# Side-chain swaps in a nanobody against a YceI family protein

The target is a YceI family protein from Bacteroidota, possibly a single domain of it, and the binder is a 124-residue nanobody.

Target sequence: MSAVCNFTIPFGGNADEVFTKAKNVVESQGGIFTGDAHSGNFTIEVFGNKIAGDYTMTGNDLTINITDKPFFVPCATIESMLKSKLA

Starting design: EVQLVESGGGLVKPGGSLRLSCAASGFTFDSYTMAWFRQAPGKEREFVSAIAFLGLTRYADSVKGRFTISRDNAKNSLYLQMNSLRAEDTAVYYCAAIQAGGSRFREASSYDYWGQGTLVTVSS

Structure prediction before any mutation:
Amino acid sequence: MSAVCNFTIPFGGNADEVFTKAKNVVESQGGIFTGDAHSGNFTIEVFGNKIAGDYTMTGNDLTINITDKPFFVPCATIESMLKSKLA
Amino acid sequence: EVQLVESGGGLVKPGGSLRLSCAASGFTFDSYTMAWFRQAPGKEREFVSAIAFLGLTRYADSVKGRFTISRDNAKNSLYLQMNSLRAEDTAVYYCAAIQAGGSRFREASSYDYWGQGTLVTVSS
Repeated sequence: MSAVCNFTIPFGGNADEVFTKAKNVVESQGGIFTGDAHSGNFTIEVFGNKIAGDYTMTGNDLTINITDKPFFVPCATIESMLKSKLA
Repeated sequence: EVQLVESGGGLVKPGGSLRLSCAASGFTFDSYTMAWFRQAPGKEREFVSAIAFLGLTRYADSVKGRFTISRDNAKNSLYLQMNSLRAEDTAVYYCAAIQAGGSRFREASSYDYWGQGTLVTVSS
């Protein structure tokens, strides 16, 4: 309902590994990550620009809903970066 | 071992252009905020420009509209296109890297890694 972007990233490993990688990506950028291997949310602030969203993991799919982002950051850019980091 | 190696400096007349490059190795380039700083003789290093992950950019007021920062994550390279150069742009230009994308990106003391610098001289 409130997502600005929505995308699903399939993964081959277990959800705990994906959760740990996602948490590390967010926290490496100084962000806040809350949740577990099933669902959660995150916020990152980069140069005063907010990127925020939530996620769910179902089966071997990580579904991400971006709820806030700068208009000049394409959804595809965020998706591509996450696929690179979580692979 | 982390290395940042700048190149592209030189002598240029006022109004001219130069493109600086920084080759990076030894760390996960695409997750770092990369920046250019410069130091003129007798002055402290000053912030020029930064580019974060996702390609977000910031510029010092003195260079806005004249300088363009960019990065190529596939080549682990950082660039600075400098146009409409002025005598006050004369300095040693440094490439720098910091992993956190916080609000302290303008402070030289916040950066983890530094290159050795490349000299830019703008003179008639």

All structures and binding effects here are computed, and none has been tested at the bench. Residues are numbered sequentially along each chain, without an antibody numbering scheme.

The starting nanobody meets the target mainly through its second binding loop, CDR2. Its Phe53 lies against target Gln29, Val46 and Met81, its Leu54 against target Met81, and its Leu56 against target Val46, Phe47 and Phe72. The target's Phe47, a loop residue, is also surrounded by the binder's Thr33, Ala50, Ala52, Arg58 and Phe105, with Arg58 hydrogen-bonding to its backbone. In CDR1, Asp30 forms a salt bridge with target Lys85, and Ser31 makes a backbone hydrogen bond to target Gln29. Every swap below is in the nanobody, and each variant is built on the best design so far.

1. Leu56→Met puts a flexible, unbranched side chain in place of the CDR2 leucine that touches target Val46, Phe47 and Phe72. Next to the starting design, this variant is predicted to bind about equally well. Methionine keeps Val46 and Phe72 and trades Phe47 for target Asn49, apparently an even exchange between hydrophobic side chains of similar size. Leucine stays.

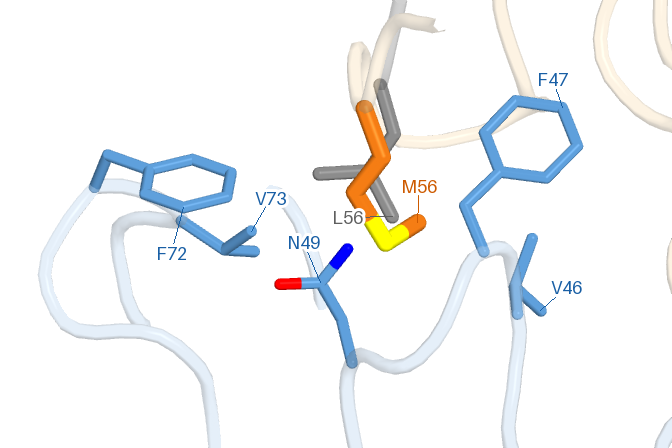
Leu56→Met beside target Val46, Phe47, Asn49 and Phe72, with the old side chain in gray, the new one in orange and target residues in blue. Dashes in these pictures mark polar contacts in a single prediction; the text goes by what most predictions agree on, which may be fewer bonds.

2. Ala50→Val enlarges a CDR2 residue lying against target Phe47, while Leu56→His brings a polar ring to target Val46, Phe47 and Phe72. Binding-wise, the variant is predicted to be severely impaired, and it is dropped. No reliable model of the complex emerges. Valine may crowd Phe47, or histidine may suit the oily patch poorly, but the two effects cannot be separated.

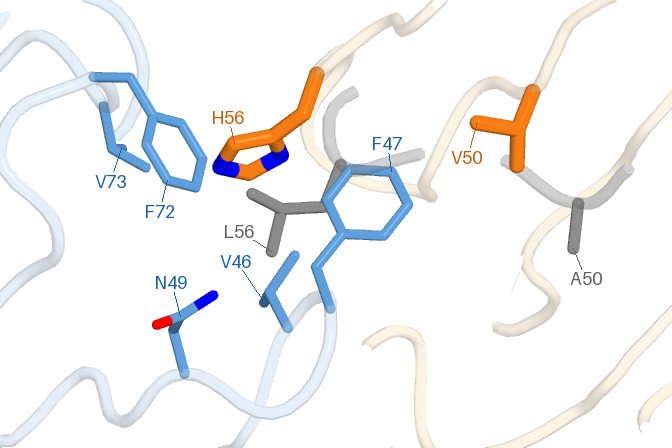
Ala50→Val and Leu56→His near target Val46, Phe47 and Phe72.

3. Ser31→Phe replaces the CDR1 serine that has a backbone hydrogen bond to target Gln29, and Leu54→Val shortens the CDR2 residue touching target Met81. Due to these swaps, the predicted interaction is undermined, so neither is kept. The variant's position on the target is uncertain. Possibly phenylalanine is too bulky beside the target's helix, or valine too short to reach Met81.

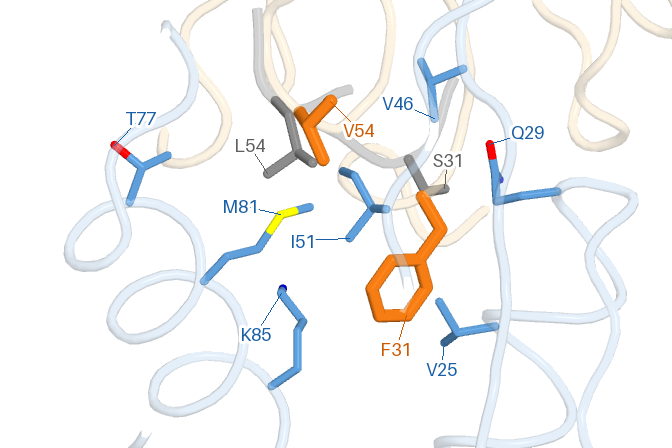
Ser31→Phe and Leu54→Val with target Gln29, Met81 and Lys85.

4. Ile51→Trp puts a large ring at a CDR2 position that only grazes target Phe47, and Arg58→Leu replaces the arginine that leans on Phe47 and bonds to its backbone. Bottom line on this pair: poorer predicted binding, and both are discarded. The model is too uncertain to show new contacts. Leucine cannot make arginine's hydrogen bond, and tryptophan could distort the loop, though neither cause is established.

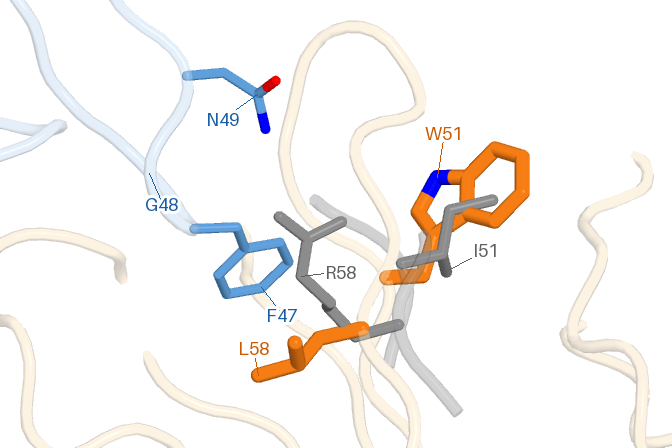
Ile51→Trp and Arg58→Leu beside target Phe47, Gly48 and Asn49.

5. Thr33→Val removes the hydroxyl from a CDR1 residue touching target Phe47, and Phe53→His changes the ring that rests on target Gln29, Val46 and Met81. Next to the best design so far, still the starting one, the variant is expected to bind worse and is set aside. It finds no dependable placement. A smaller, more polar ring plausibly fits Val46 and Met81 less well, although the lost hydroxyl may matter too.

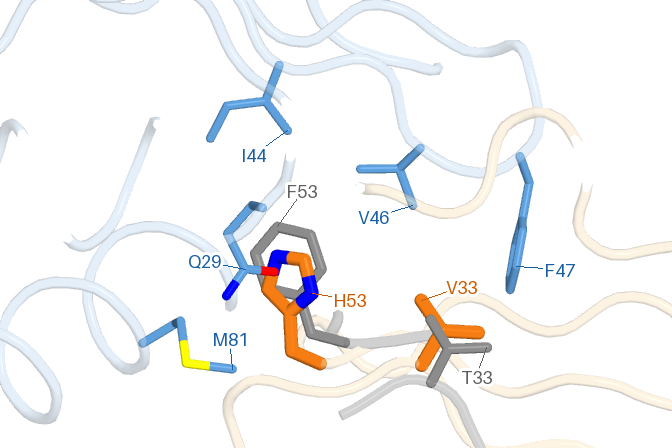
Thr33→Val and Phe53→His among target Gln29, Val46, Phe47 and Met81.

6. Leu54→Ile moves the branch point of the side chain touching target Met81, and Phe105→Tyr adds a hydroxyl to the CDR3 ring beside target Phe47. In terms of computed binding, the variant is impaired, and the starting design stands. Both swaps are conservative, and with no trustworthy structure, contacts cannot explain the loss.

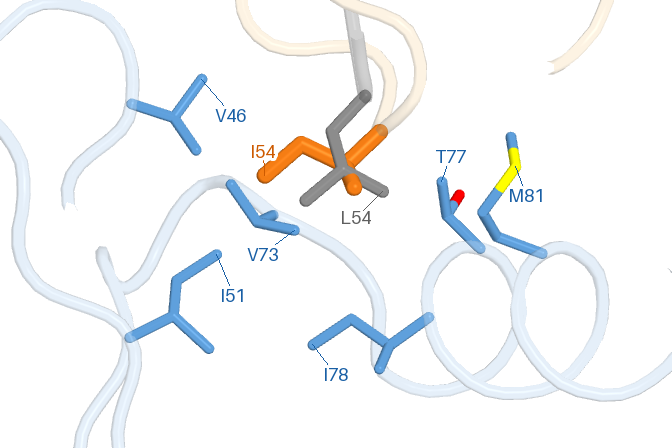
Leu54→Ile near target Ile51, Val73, Ile78 and Met81.

7. Leu56→Ile reshapes the side chain on target Val46, Phe47 and Phe72, while Arg58→Gln puts a shorter, neutral residue where arginine touches Phe47 and bonds to its backbone. With these swaps, the modelled interaction is reinforced, and both are carried forward. Ile56 keeps the leucine's partners and adds target Val73, and Gln58 still lies against Phe47 without the hydrogen bond. The binder's Leu54 also gains target Val73 and Ile78. Broader hydrophobic contact seems to outweigh the lost bond, with the credit going to the pair.

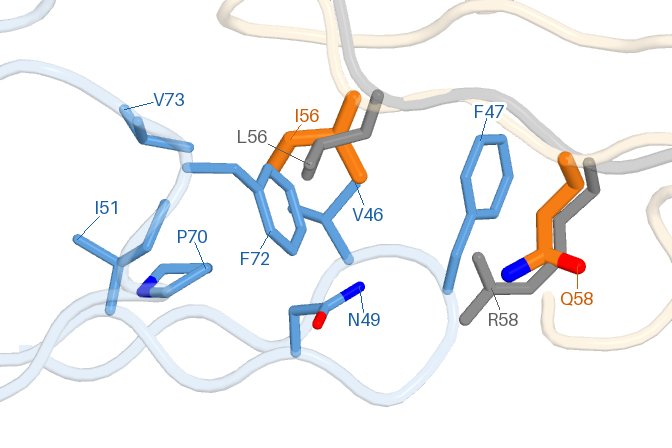
Leu56→Ile and Arg58→Gln with target Val46, Phe47, Phe72 and Val73.

8. Gly101→Asn adds a side chain where CDR3 skims target Gln29 and Gly30, and Phe105→Arg exchanges the ring on target Phe47 for a charged chain. The bottom line on these swaps is poorer predicted binding, so neither stays. Asn101 makes only glancing contact. Arg105 still reaches Phe47, but the binder's Thr33 no longer does, which suggests a looser enclosure around that ring.

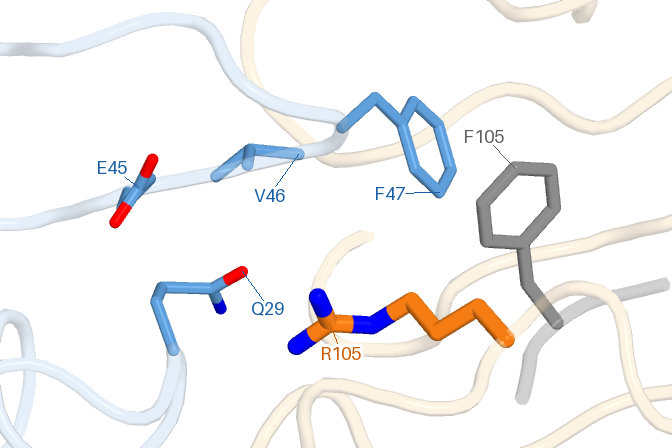
Phe105→Arg near target Glu45, Val46 and Phe47.

9. Ile56→Leu returns leucine to the position touching target Val46, Phe47, Phe72 and Val73, and Gln58→Met makes a neighbour of Phe47 nonpolar. Compared with the best design so far, the variant is predicted to bind far worse and is rejected. Both new residues keep the same partners, but the binder's Leu54 loses target Val73 and Thr77. A shift in how CDR2 sits could be involved, though the contacts hardly explain so large a drop.

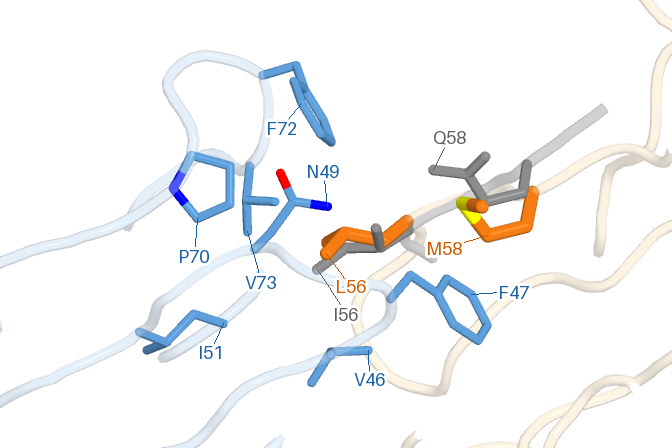
Ile56→Leu and Gln58→Met with target Val46, Phe47, Phe72 and Val73.

10. Ala52→Gly removes the methyl group from a CDR2 residue resting on target Phe47. Binding-wise, the variant is predicted to be improved, and it becomes the best design so far. Glycine only brushes target Val46 and Phe47, and the binder's Ser31 loses hydrogen bonds to target Gln29 and Lys85. However, the binder's Leu54 now reaches target Ile51. The extra room or backbone freedom may let the loop settle further into the hydrophobic surface.

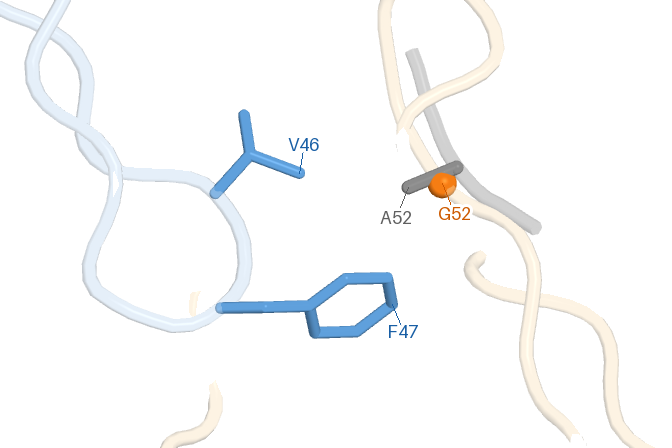
Ala52→Gly beside target Val46 and Phe47.

11. Phe53→Tyr adds a hydroxyl to a ring now surrounded by target Val25, Gln29, Ile44, Val46 and Met81, and Thr57→Pro alters a CDR2 residue in faint contact with target Phe47. Due to this pair, the computed interaction is badly undermined, and neither is retained. No convincing complex is found. Burying a hydroxyl in a mostly nonpolar pocket could be costly, as could proline's restriction of the backbone.

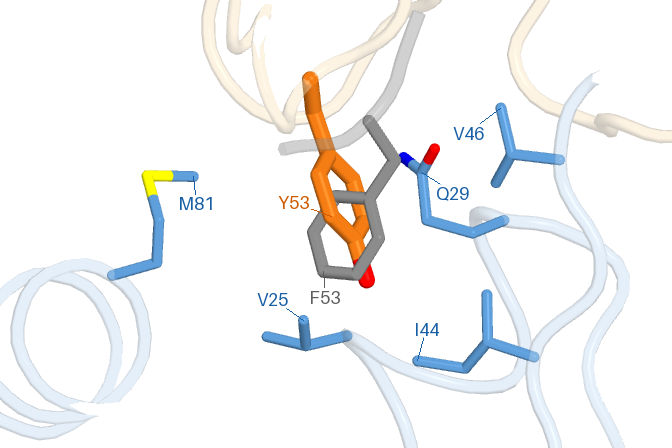
Phe53→Tyr among target Val25, Gln29, Ile44, Val46 and Met81.

12. Ala50→Met lengthens the small side chain against target Phe47, and Ala100→Gly trims the CDR3 residue touching target Gln29. Bottom line on the two: much poorer predicted binding, so both alanines stay. The binding geometry is unresolved. Both variants with a larger residue at binder position 50 fare badly, hinting at little space beside Phe47, but each carries a second swap.

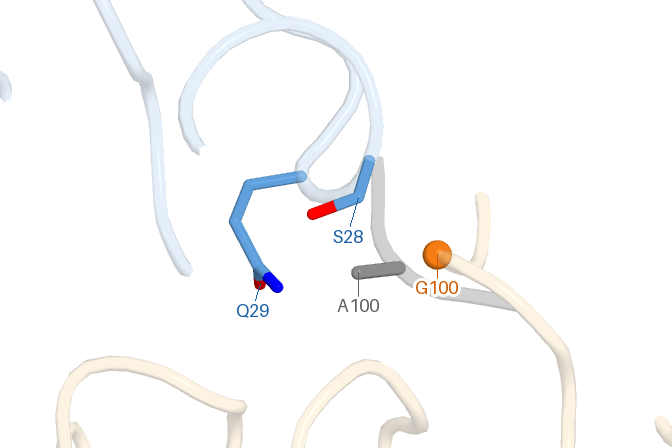
Ala100→Gly near target Ser28 and Gln29, with the variant laid onto the earlier design's pose.

13. Gln99→Arg adds a positive charge at a CDR3 position with no consistent target contact, and Phe105→Tyr adds a hydroxyl to the ring on target Phe47. Next to the best design so far, this variant is expected to bind better, and both swaps are adopted. Tyr105 lies against Phe47 as phenylalanine did, and Arg99 finds no lasting partner, so the contacts do not explain the gain.

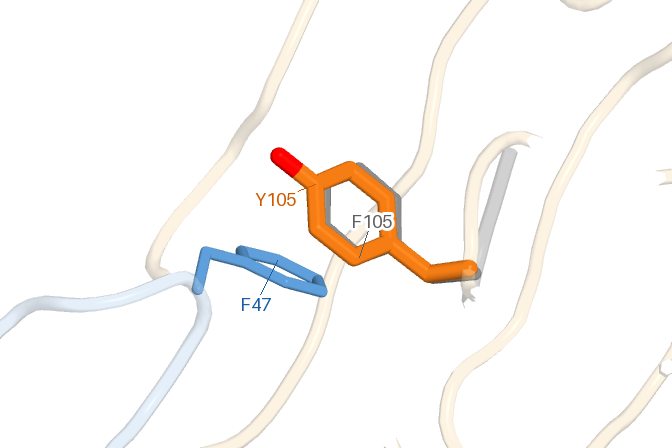
Phe105→Tyr beside target Phe47.

14. Phe53→Ser puts a small polar residue in place of the ring amid target Val25, Gln29, Ile44, Val46 and Met81. As for binding, the variant is modelled as greatly impaired, and phenylalanine stays. Serine hydrogen-bonds to Gln29 but gives up the ring's packing. The binder's Leu54 also loses target Ile78, while its Ile56 picks up target Phe47. This lone swap suggests that a hydrogen bond is poor compensation for an emptied hydrophobic pocket.

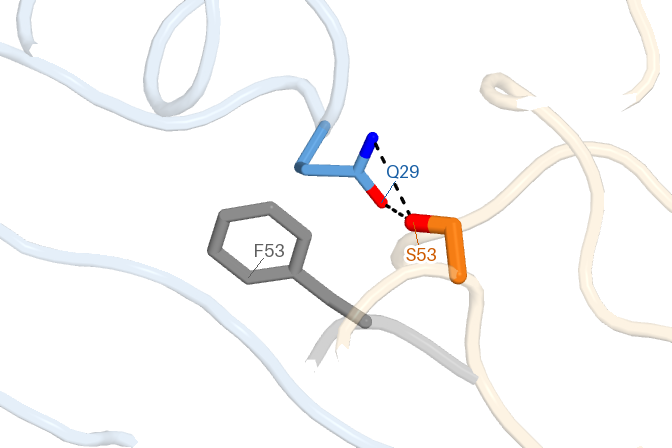
Phe53→Ser beside target Gln29, with the old binder laid onto the new pose.

15. Asp30→Ser neutralizes the CDR1 residue that has a salt bridge to target Lys85 and a backbone hydrogen bond to target Gln29. After this swap, the predicted interaction is essentially undisturbed, and Asp30 is left in place. Serine keeps the backbone bond and hydrogen-bonds to Lys85, so a neutral polar partner appears to serve that lysine about as well as a charged one.

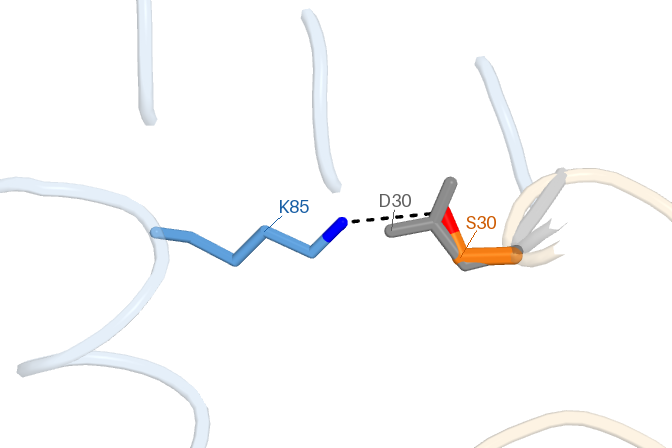
Asp30→Ser beside target Lys85.

16. Tyr105→Phe takes the hydroxyl back off the CDR3 ring touching target Phe47. Bottom line on this swap: predicted binding is about the same, and tyrosine remains. Either ring lies against Phe47, so the hydroxyl seems to add little. That points to Arg99 as the likelier source of the gain in variant 13, perhaps through loop shape or longer-range electrostatics. It also casts suspicion on Leu54→Ile in variant 6, although that variant has a different background.

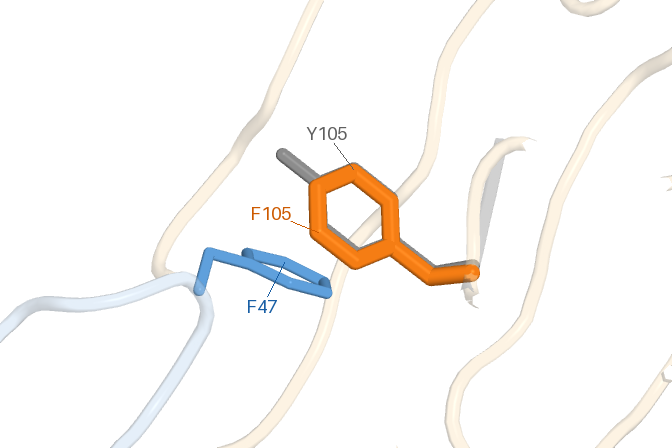
Tyr105→Phe beside target Phe47.

17. Thr33→Asn makes a CDR1 neighbour of target Phe47 more polar, and Leu54→Gly deletes the side chain spanning target Ile51, Val73, Ile78 and Met81. Against the best design so far, the variant is predicted to bind far worse and is dropped. It cannot be placed on the target with confidence. Losing leucine's hydrophobic bulk is a likely cause, though asparagine may contribute.

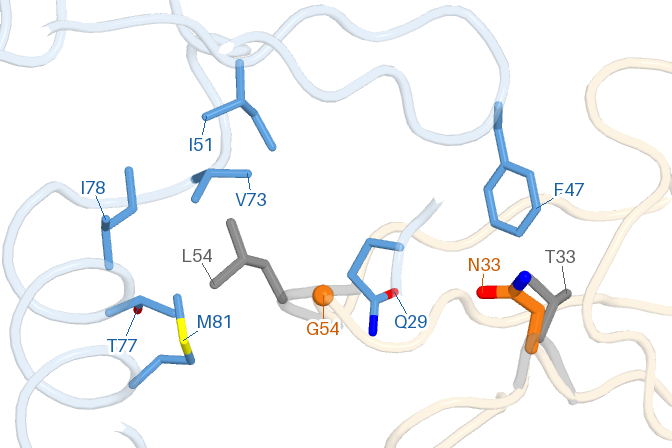
Thr33→Asn and Leu54→Gly near target Phe47, Ile51, Val73, Ile78 and Met81, with the variant laid onto the earlier design's pose.

18. Ser31→Met lengthens a CDR1 residue that now just brushes target Ser28 and Gln29, and Ala100→Val enlarges the CDR3 residue resting on Gln29. Binding-wise, the prediction is a heavily impaired variant, which is not kept. Met31 touches target Gln29 and Lys85 and makes a backbone hydrogen bond to Gln29, while CDR2 gains contacts with target Phe47, Asn49 and Thr77. Yet Val100 only skims the target, the binder's Asp30 loses its bond to Gln29, and its Phe53 loses target Ile44. The added bulk may nudge the nanobody out of its best fit despite the new contacts.

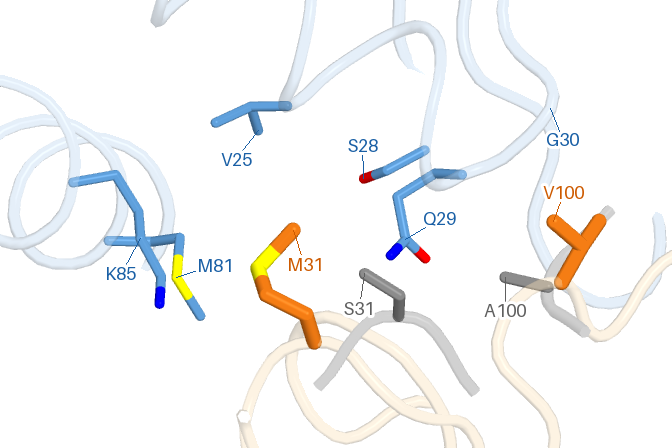
Ser31→Met and Ala100→Val with target Ser28, Gln29, Gly30 and Lys85.

19. Phe53→His, this time alone, changes the ring enclosed by target Val25, Gln29, Ile44, Val46 and Met81. Due to this swap, the modelled interaction is severely undermined, and Phe53 is retained. There is no reliable arrangement to inspect, but the result suggests that this pocket needs a hydrophobic occupant and that a flat ring alone is not enough.

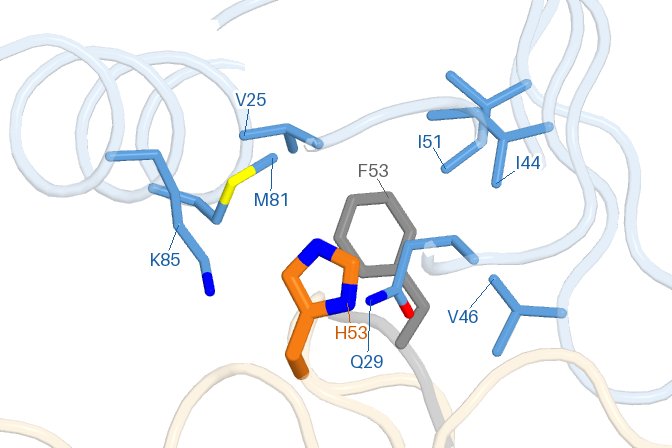
Phe53→His among target Val25, Gln29, Ile44, Val46 and Met81.

The best design overall is variant 13, which carries Ala52→Gly, Leu56→Ile, Arg58→Gln, Gln99→Arg and Phe105→Tyr. It is predicted to bind far better than the starting design, and its interface is modelled with confidence.

Final design: EVQLVESGGGLVKPGGSLRLSCAASGFTFDSYTMAWFRQAPGKEREFVSAIGFLGITQYADSVKGRFTISRDNAKNSLYLQMNSLRAEDTAVYYCAAIRAGGSRYREASSYDYWGQGTLVTVSS

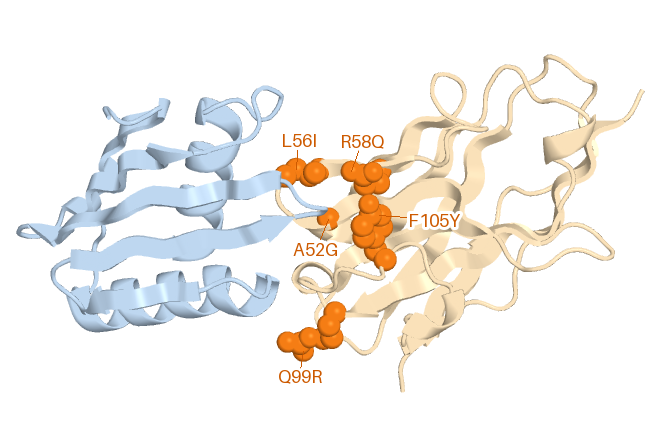
The whole final complex, with the target in pale blue, the binder in pale orange and the side chains that differ from the start as orange spheres.

For this target, the predictions favor a hydrophobic CDR2 at the heart of the interface. The binder's Phe53 fills the pocket formed by target Val25, Gln29, Ile44, Val46 and Met81, its Leu54 spans target Ile51, Val73, Ile78 and Met81, and its Ile56 covers target Val46, Phe72 and Val73. Glycine is favored over alanine at binder position 52, and Ile56 is favored together with Gln58.

Around the target's Phe47, the preferred binder has Thr33, a small Ala50, Gln58 and either phenylalanine or tyrosine at 105. Along the target's helices, it offers aspartate or serine at 30 to target Lys85 and keeps Ser31 and Ala100 small near target Gln29. The binder's Arg99 appears to help without a steady contact.

The clearest thing the predictions disfavor is a polar replacement for the binder's Phe53. On the weaker evidence of paired swaps, they also argue against shortening or rebranching Leu54, adding bulk at binder positions 31, 50 or 100, and placing histidine at 56, proline at 57, leucine or methionine at 58, or arginine at 105.